Mutating a nanobody against an arabinose-binding domain protein

The target is the alpha-L-arabinofuranosidase B arabinose-binding domain-containing protein from Actinomycetes.

Target sequence: MTRRPADGTPNFGIPVADGVTPYRLRSHNVADRYIRHWEFRGRIDANVTAPADSQFRIVTGLAGTGTVSLESTSNPGYYLRHKNYEIWVERNDGSTLYRNDASFFRPAGLADSTGVSFESFNFAGRYLRHDEQLLYVQVPSTATDRADATFHLE

Starting nanobody binder, numbered sequentially along the chain: DVQLVESGGGLVHPGGSLRLSCAASGRTSSIYRMGWFRQAPGKDREFVAAIGLVLGITYYADSVQGRFTISRDNDKNSVYLQMNSLKPEDTAVYYCAARDAGRYGNGPESYDYWGRGTQVTVSS

Predicted complex (target, then binder):
């Protein structure tokens, strides 16, 4: 049993995973866009007119210690999860598969150590990233891929 | 189906420049990213550059970063590769490639549609 790792520690400017404070996740390389959901699809968009759609609570990962999960503020009980390599906001169904799909390690940002990246708990080496405006989990291979996978908590 | 037609290849001295063009036609509405690969004799086809067709985000292989620039003209369904400071190791057949949404990766297996290629030769 591991305690929550540095993903919640204040020493690196990374916000504590307190399950209460809503955060926006700004794209590193498309700086006017934030992670949000639209019709339950994860994406990055500018000018999100319903602010709660771009706000997520960072909670202890559903798969256990050492990970985080990202709960939609506008849909309590719904989390960012990968499904067929795409990122969706879906209701927690209590299954082990869902809990694993919705859990991420939160290392320093792959393109900028002041940001964060999210590595899939169950698809090792795959990171939450945007490809144009849509979100996926994928293996980064270029500098731009690492930037696509880097976000800043606000 | 999608057809891709390359142009702009040729012979150039080291340090020179070339501009490759690729025009897409057919059922182009599903294309999400276009790019360039190259293949030298006896080598595997390798990624060179790509550009997304929605936000215009660009990707480059390390070997061409800073020397090559990919751009697009969505009205003409076309992408361009401006190749500057060319070196003998850039000699290859250059292939235009395109892929649909939901495919990911920079390798050739991630691309759905391919042109026939255009030869680029950098030689004294």
């Amino acid at each position: 049993m591991t305690r929550r790792p540095a993903d919640g520690t204040p020493n690196f400017g990374i916000p504590v995973a307190d399950g209460v404070t809503p955060y926006r996740l700004r794209s590193h390389n498309v700086a006017d866009r934030y992670i949000r959901h639209w019709e339950f699809r994860g994406r990055i968009d500018a000018n999100v007119t319903a602010p709660a759609d771009s706000q997520f609570r960072i909670v202890t990962g559903l798969a256990g210690t050492g990970t985080v999960s990202l709960e939609s503020t506008s849909n309590p009980g719904y989390y960012l999860r990968h499904k067929n390599y795409e990122i969706w906001v879906e209701r927690n169904d209590g299954s082990t598969l869902y809990r694993n799909d919705a859990s991420f390690f939160r290392p320093a940002g792959l393109a900028d150590s002041t940001g964060v990246s999210f590595e899939s708990f169950n698809f090792a080496g795959r990171y939450l990233r945007h490809d144009e405006q849509l979100l996926y989990v994928q293996v980064p291979s270029t500098a731009t891929d690492r930037a696509d996978a880097t976000f800043h908590l606000e | 189906d999608v057809q891709l037609v390359e142009s702009g290849g040729g012979l150039v001295h080291p340090g020179g420049s070339l501009r490759l063009s690729c025009a897409a036609s057919g059922r182009t509405s599903s294309i999400y990213r276009m790019g360039w690969f190259r293949q030298a004799p006896g080598k595997d086809r390798e990624f060179v550059a790509a550009i997304g067709l929605v936000l215009g985000i660009t990707y480059y292989a390390d070997s061409v970063q800073g020397r090559f620039t990919i751009s697009r003209d969505n009205d003409k369904n076309s992408v361009y590769l401006q190749m500057n400071s060319l070196k003998p190791e850039d000699t290859a057949v250059y292939y235009c490639a395109a892929r649909d949404a939901g495919r990911y990766g920079n390798g050739p297996e991630s691309y759905d549609y391919w042109g026939r290629g255009t030869q680029v030769t950098v030689s004294s």

All structures and binding outcomes here are computational estimates, and none has been measured.

Round 1. Problem: What does Ile57Leu, in the binder's CDR2, do to the starting design? Solution: The modelled interface improves. Ile57 makes a backbone hydrogen bond to target Glu132, whereas Leu57 only grazes target Asn29, Val30, His130, Thr144 and Asp148. Binder Leu53 gains a backbone bond to Glu132, while binder Tyr32 and Leu55 lose contacts with target Asp131 and Arg33, respectively. These exchanges do not clearly explain the gain. The variant becomes the working design.

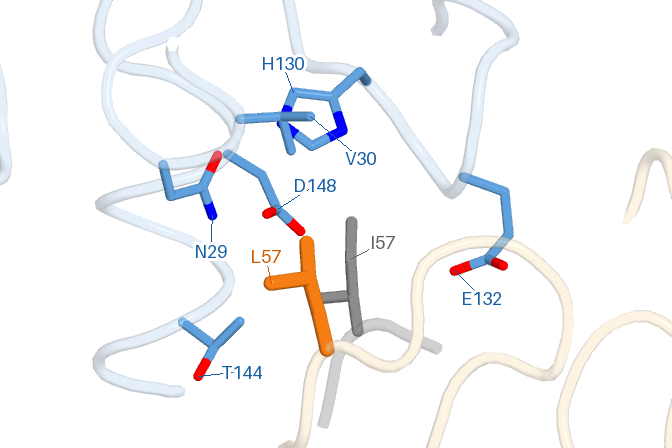
Ile57Leu near target Asn29, Val30, His130, Glu132, Thr144 and Asp148, with the old side chain gray, the new one orange and target residues blue. These views use one predicted model apiece and draw its polar contacts as dashes; a bond that most other predictions lack is treated as absent in the text.

Round 2. Problem: How does the working design respond to Tyr32Asn in CDR1 together with Leu55Asn in CDR2? Solution: Predicted affinity rises. Binder Asn32 keeps the tyrosine's packing against target Glu132 but loses its contacts with target Gln133. Binder Asn55 gives up the leucine's packing and backbone bond with Glu132. Among other shifts, binder Arg33 gains a salt bridge to Glu132, which may outweigh the losses. This round alone cannot credit either mutation, and both carry forward.

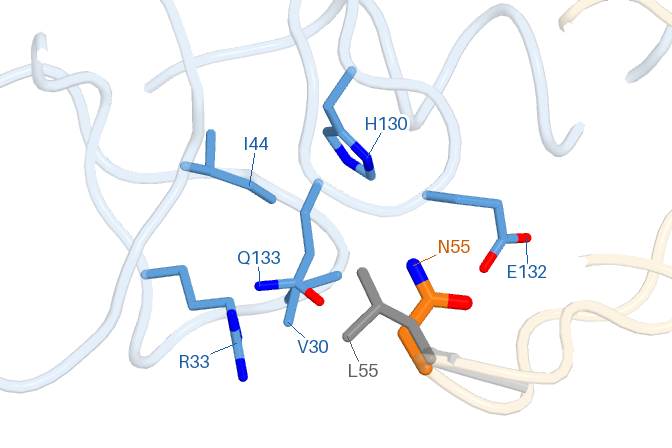
Leu55Asn with target Val30, Arg33, Ile44, His130, Glu132 and Gln133.

Round 3. Problem: What follows from Val54Asp in CDR2? Solution: It is predicted to be strongly deleterious, and the binder can no longer be placed reliably. Binder Val54 rests against target Glu132 and Gln133, with a backbone hydrogen bond to the glutamate. An aspartate would probably bring two negative charges too close together. Val54 stays.

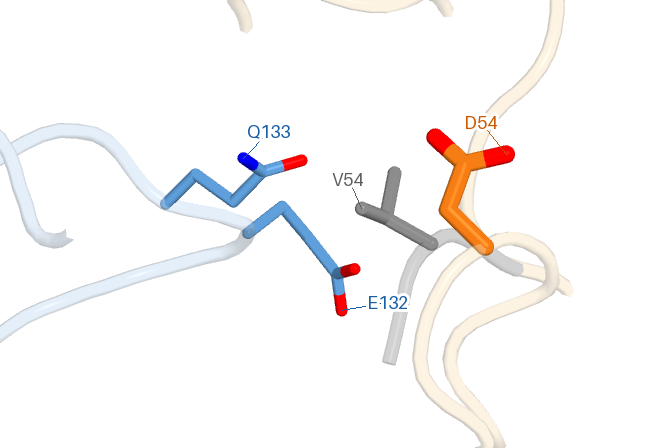
Val54Asp laid onto the earlier design's pose, beside target Glu132 and Gln133.

Round 4. Problem: How does Asn106Tyr in CDR3 fare? Solution: Predicted affinity falls. Binder Asn106 hydrogen-bonds to target Ser141 and Asp145. The tyrosine merely packs against them, bonding instead to the backbone of target Val139, and binder Tyr104 loses contact with target Gln138. A compact amide seems to suit these polar partners better than a ring, and Asn106 is retained.

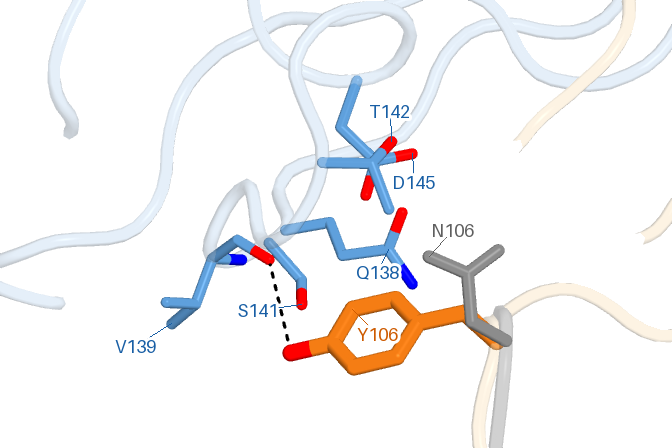
Asn106Tyr with target Gln138, Val139, Ser141, Thr142 and Asp145.

Round 5. Problem: What happens when CDR3 receives both Gly105Ile and Asn106Ser? Solution: The modelled interface deteriorates sharply, leaving no trustworthy pose. In the working design, the backbone of Gly105 bonds to target Asp131, and Asn106 bonds to target Ser141 and Asp145. Isoleucine may crowd the loop and serine may be too short to reach, but their effects cannot be separated. Neither is kept.

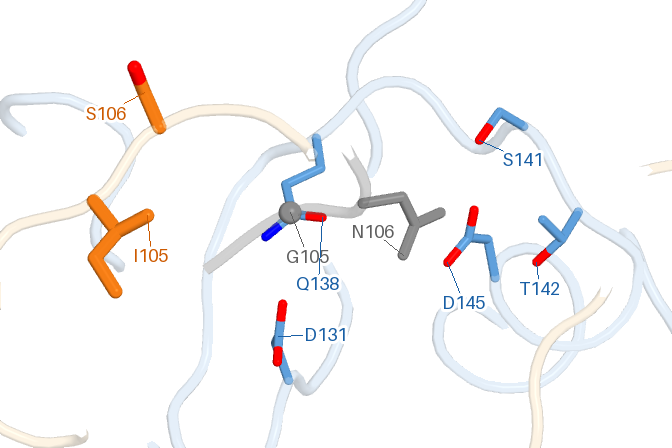
Gly105Ile and Asn106Ser laid onto the earlier design's pose, with target Asp131, Gln138, Ser141, Thr142 and Asp145.

Round 6. Problem: What is the effect of pairing Arg99Tyr with Asn106Gln in CDR3? Solution: Predicted affinity is much lower, and the binding position becomes uncertain. Tyrosine lacks the charge for the salt bridge from binder Arg99 to target Asp131. Glutamine preserves the amide but may overshoot target Ser141 and Asp145. Either could be responsible, and both are dropped.

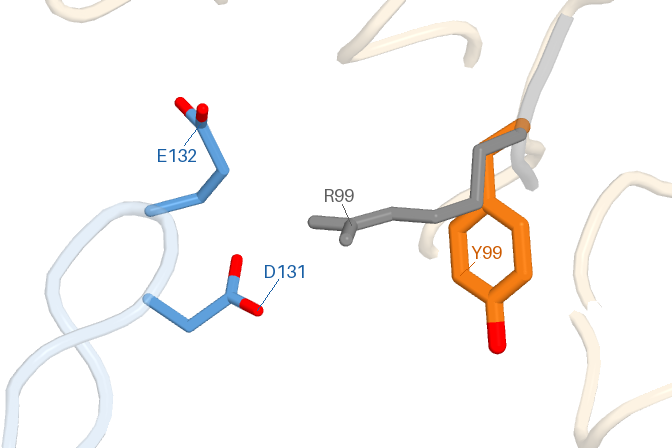
Arg99Tyr laid onto the earlier design's pose, near target Asp131 and Glu132.

Round 7. Problem: What comes of Asn55Leu, which restores the original CDR2 residue? Solution: It is predicted to be beneficial. Binder Asn55 only brushes the target, whereas leucine packs against target Arg33 and Glu132 and recovers the backbone bond to Glu132. Its hydrocarbon surface probably suits the nonpolar stems of those side chains, although binder Val54 loses contact with target Gln133. This becomes the working design. It differs from the round 1 design only by Tyr32Asn, which isolates that mutation as favorable.

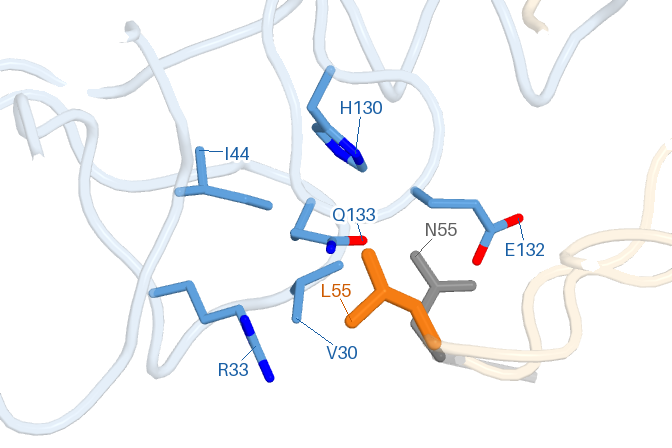
Asn55Leu with target Val30, Arg33, Ile44, His130, Glu132 and Gln133.

Round 8. Problem: How does Tyr59Leu in CDR2 compare with the working design? Solution: It is far inferior by the score. Binder Tyr59 lies against Thr144 and Asp148 in a target helix and hydrogen-bonds to Asp148. Leucine retains only the Thr144 contact, presumably because it has neither the reach nor the hydroxyl. Tyr59 stays.

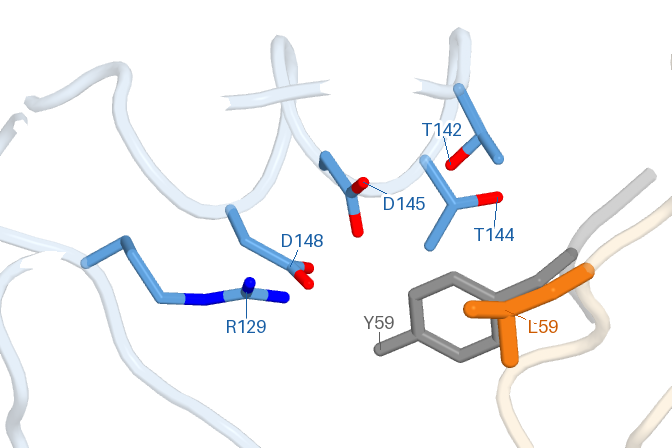
Tyr59Leu with target Arg129, Thr142, Thr144, Asp145 and Asp148.

Round 9. Problem: What does Gly105Glu do in CDR3? Solution: Predicted affinity is lower. The glutamate forms a salt bridge with target Arg126, but the glycine's backbone bond to target Asp131 disappears. Other losses include the bridge from binder Arg33 to target Glu132 and the packing of binder Tyr104 on Asp131. One new charge pair apparently cannot repay this disruption, so Gly105 remains.

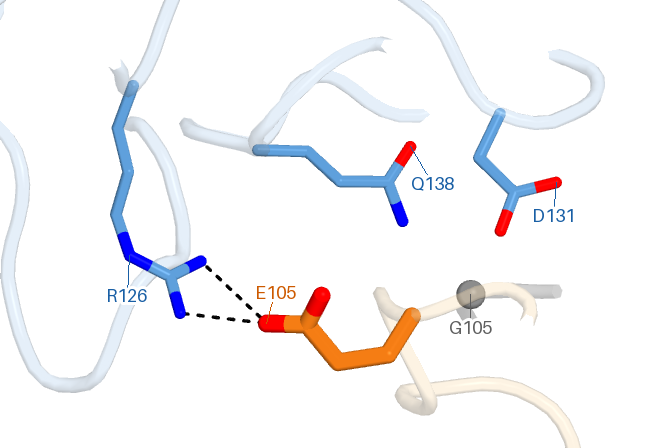
Gly105Glu with target Arg126, Asp131 and Gln138.

Round 10. Problem: How does the interface respond to Gly52Met in CDR2? Solution: The mutation is predicted to be highly deleterious. Binder Gly52 scarcely meets target Glu132, while methionine packs against it and binder Leu53 gains a backbone bond to it. However, binder Arg33 loses its salt bridges to both target Asp131 and Glu132. The added bulk probably disrupts that pairing, and the mutation is discarded.

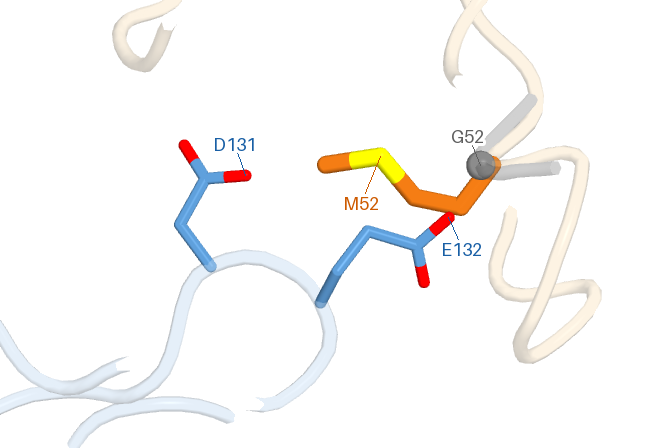
Gly52Met beside target Asp131 and Glu132.

Round 11. Problem: What results from Gly52Arg in CDR2 combined with Asn106Gly in CDR3? Solution: Predicted affinity falls steeply, with no dependable pose. Arginine could complement target Glu132 in charge, but may be too large for the space at binder position 52. Glycine at 106 removes the side chain that bonds to target Ser141 and Asp145. The blame cannot be divided, and the working design stands.

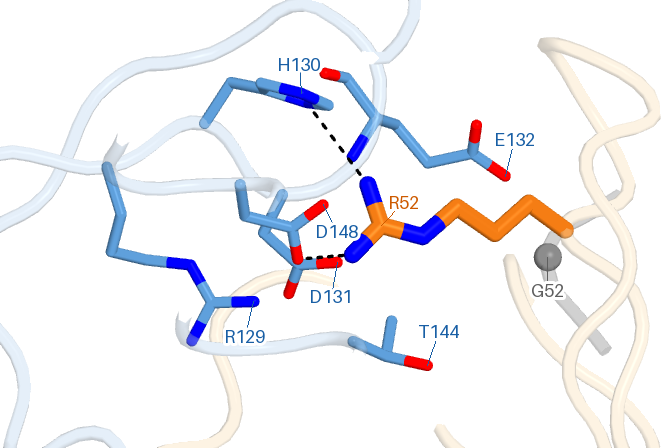
Gly52Arg with target Arg129, His130, Asp131, Glu132, Thr144 and Asp148.

Round 12. Problem: What about Gly52Ser in CDR2? Solution: It is predicted to be neutral. Where glycine makes only slight contact, serine hydrogen-bonds to target Glu132, and binder Arg99 gains a salt bridge to the same residue. Binder Val54 and Leu55 lose their backbone bonds to it. A small side chain seems to fit, with gains and losses cancelling. Gly52 is kept.

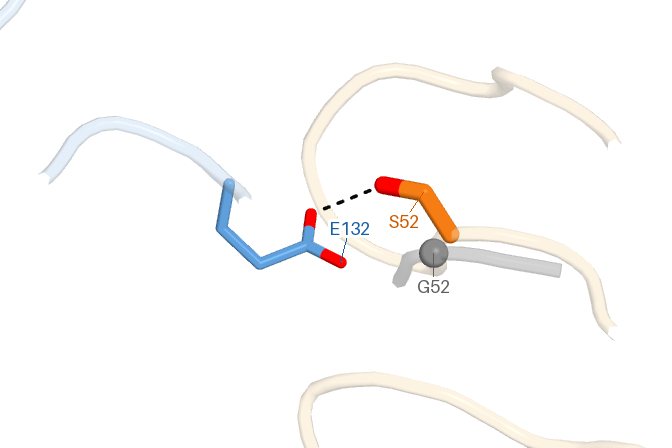
Gly52Ser beside target Glu132.

Round 13. Problem: How does Val54Ser in CDR2 fare? Solution: Predicted affinity is about the same. Serine keeps the backbone bond to target Glu132 and trades the valine's packing there for a hydrogen bond to target Gln133, which binder Leu55 now also contacts. This suggests that the trouble with aspartate is charge more than polarity. Val54 remains.

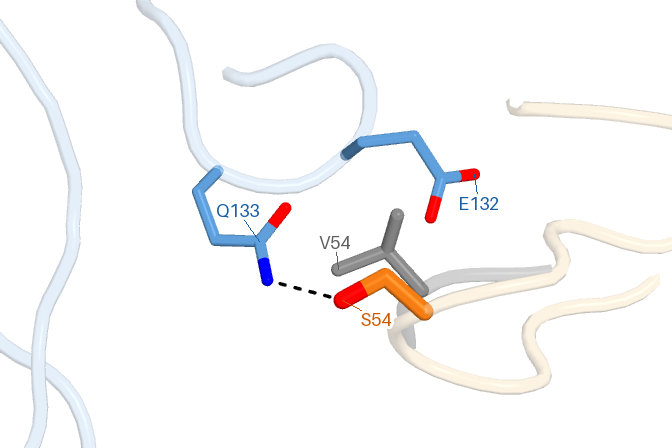
Val54Ser beside target Glu132 and Gln133.

Round 14. Problem: What do Gly52Met and Leu55Gly do together in CDR2? Solution: The modelled interface deteriorates severely, and no convincing pose emerges. Glycine at binder position 55 removes the side chain that packs against target Arg33 and Glu132. Gly52Met is already very costly alone, so the share of Leu55Gly is unknown. Neither carries forward.

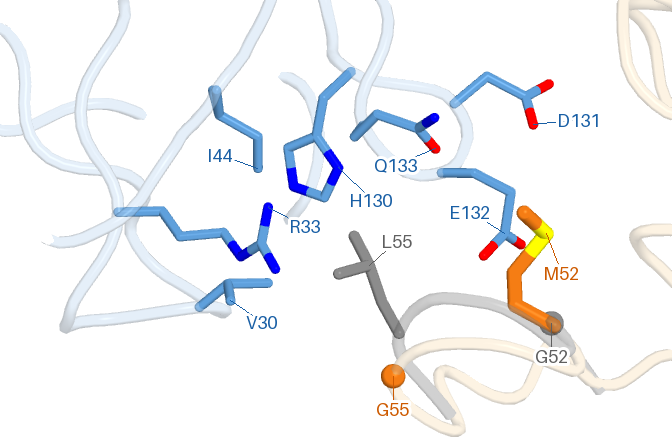
Gly52Met and Leu55Gly laid onto the earlier design's pose, with target Val30, Arg33, Ile44, His130, Asp131, Glu132 and Gln133.

Round 15. Problem: What is the effect of Leu55Tyr in CDR2? Solution: Predicted affinity hardly moves. The ring keeps the leucine's packing against target Arg33 and Glu132 and extends it to target Val30, Ile44 and Gln133, but the backbone bond to Glu132 is lost. Broader packing may just offset that loss. Leu55 stays.

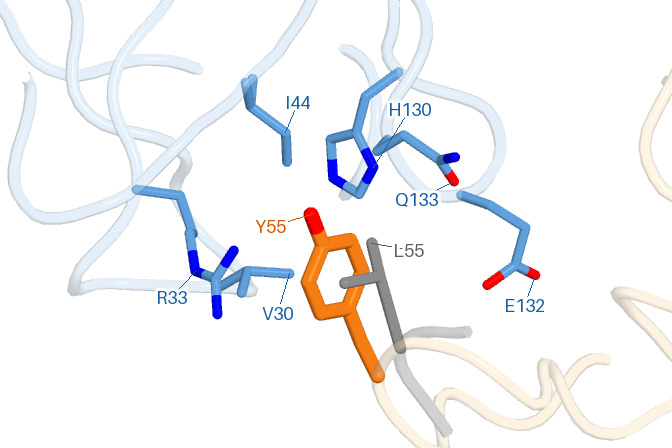
Leu55Tyr with target Val30, Arg33, Ile44, His130, Glu132 and Gln133.

Round 16. Problem: What follows from Leu53Gln in CDR2? Solution: The modelled interface is essentially unchanged. Both residues make only glancing contact with target Glu132, so the new amide apparently finds no partner. The mutation is not adopted.

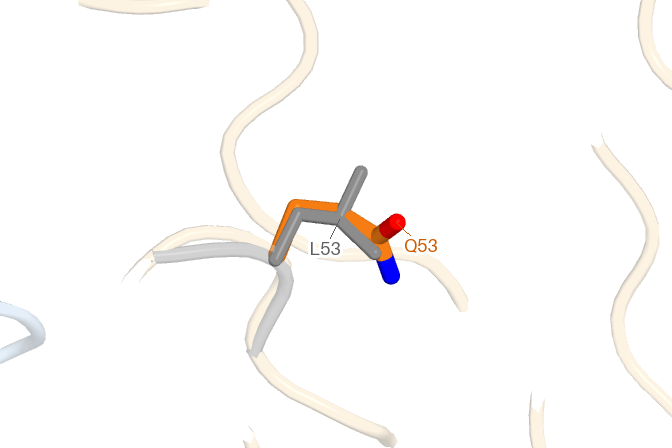
Leu53Gln, with no target residue close enough to be drawn.

Round 17. Problem: How does Leu53Trp in CDR2 compare? Solution: It is predicted to be neutral. Like leucine, the large indole hardly reaches target Glu132, and binder Asn32 loses its packing on that residue at no evident cost. The side chain at 53 probably lies outside the interface, and Leu53 remains.

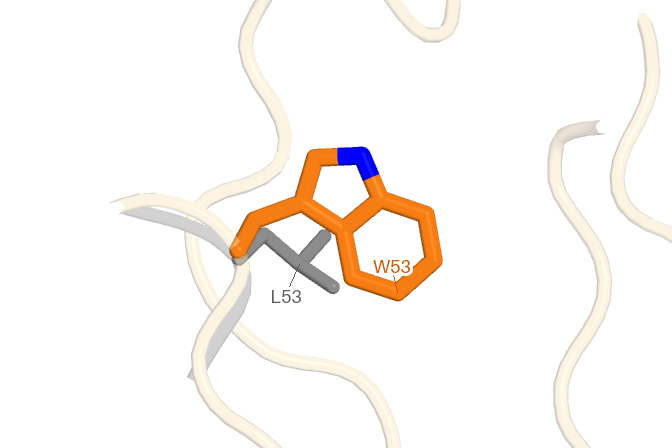
Leu53Trp, with no target residue near enough to be drawn.

Round 18. Problem: What does Tyr59Glu do in CDR2? Solution: Predicted affinity is far lower. Glutamate still packs against target Thr144 and bonds to target Thr142, but the tyrosine's contacts with target Asp148 vanish. The binder shifts, its Arg33 losing both salt bridges and its Thr58 losing a backbone bond to Thr144. Repulsion from target Asp145 and Asp148 may compound the loss of the ring. Tyr59 is retained.

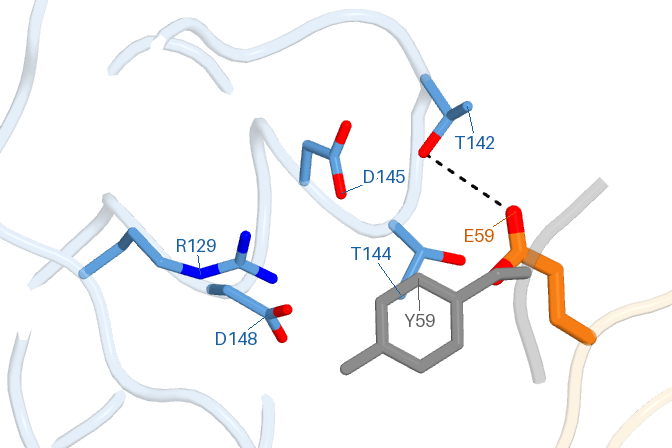
Tyr59Glu with target Arg129, Thr142, Thr144, Asp145 and Asp148.

The best design overall comes from round 7 and differs from the start by Tyr32Asn and Ile57Leu. Its predicted affinity is far higher than the starting design's, and its interface is modelled with confidence.

Final sequence: DVQLVESGGGLVHPGGSLRLSCAASGRTSSINRMGWFRQAPGKDREFVAAIGLVLGLTYYADSVQGRFTISRDNDKNSVYLQMNSLKPEDTAVYYCAARDAGRYGNGPESYDYWGRGTQVTVSS

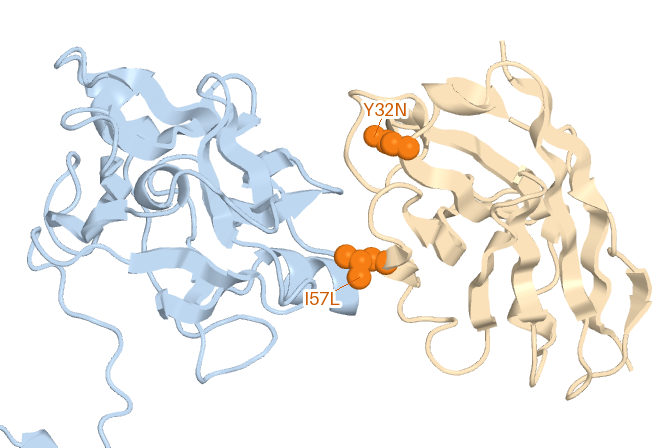
The whole final complex, with the target pale blue, the binder pale orange and the side chains that differ from the start as orange spheres.

The predictions favor a binder that surrounds target Asp131 and Glu132 with positive charges and backbone hydrogen bonds. Binder Arg33 bridges to both acids and Arg99 to Asp131, although neither arginine is tested alone. The backbones of binder Val54 and Leu55 bond to Glu132, while Gly105 bonds to Asp131 and Tyr104 packs against it. At the target helix bearing Thr144, Asp145 and Asp148, the models prefer tyrosine at binder position 59 and asparagine at 106, with the backbone of Thr58 adding a bond.

Elsewhere on the binder, the predictions favor asparagine over tyrosine at 32, leucine over isoleucine at 57, glycine or serine at 52, valine or serine at 54, and leucine or tyrosine at 55. Position 53 accepts very different side chains without benefit. The choices to avoid, by these predictions, are acidic residues at 54, 59 or 105, bulk at 52 or 106, and loss of the tyrosine at 59. A new contact is unlikely to help if it costs the existing bonds to the target's acidic residues.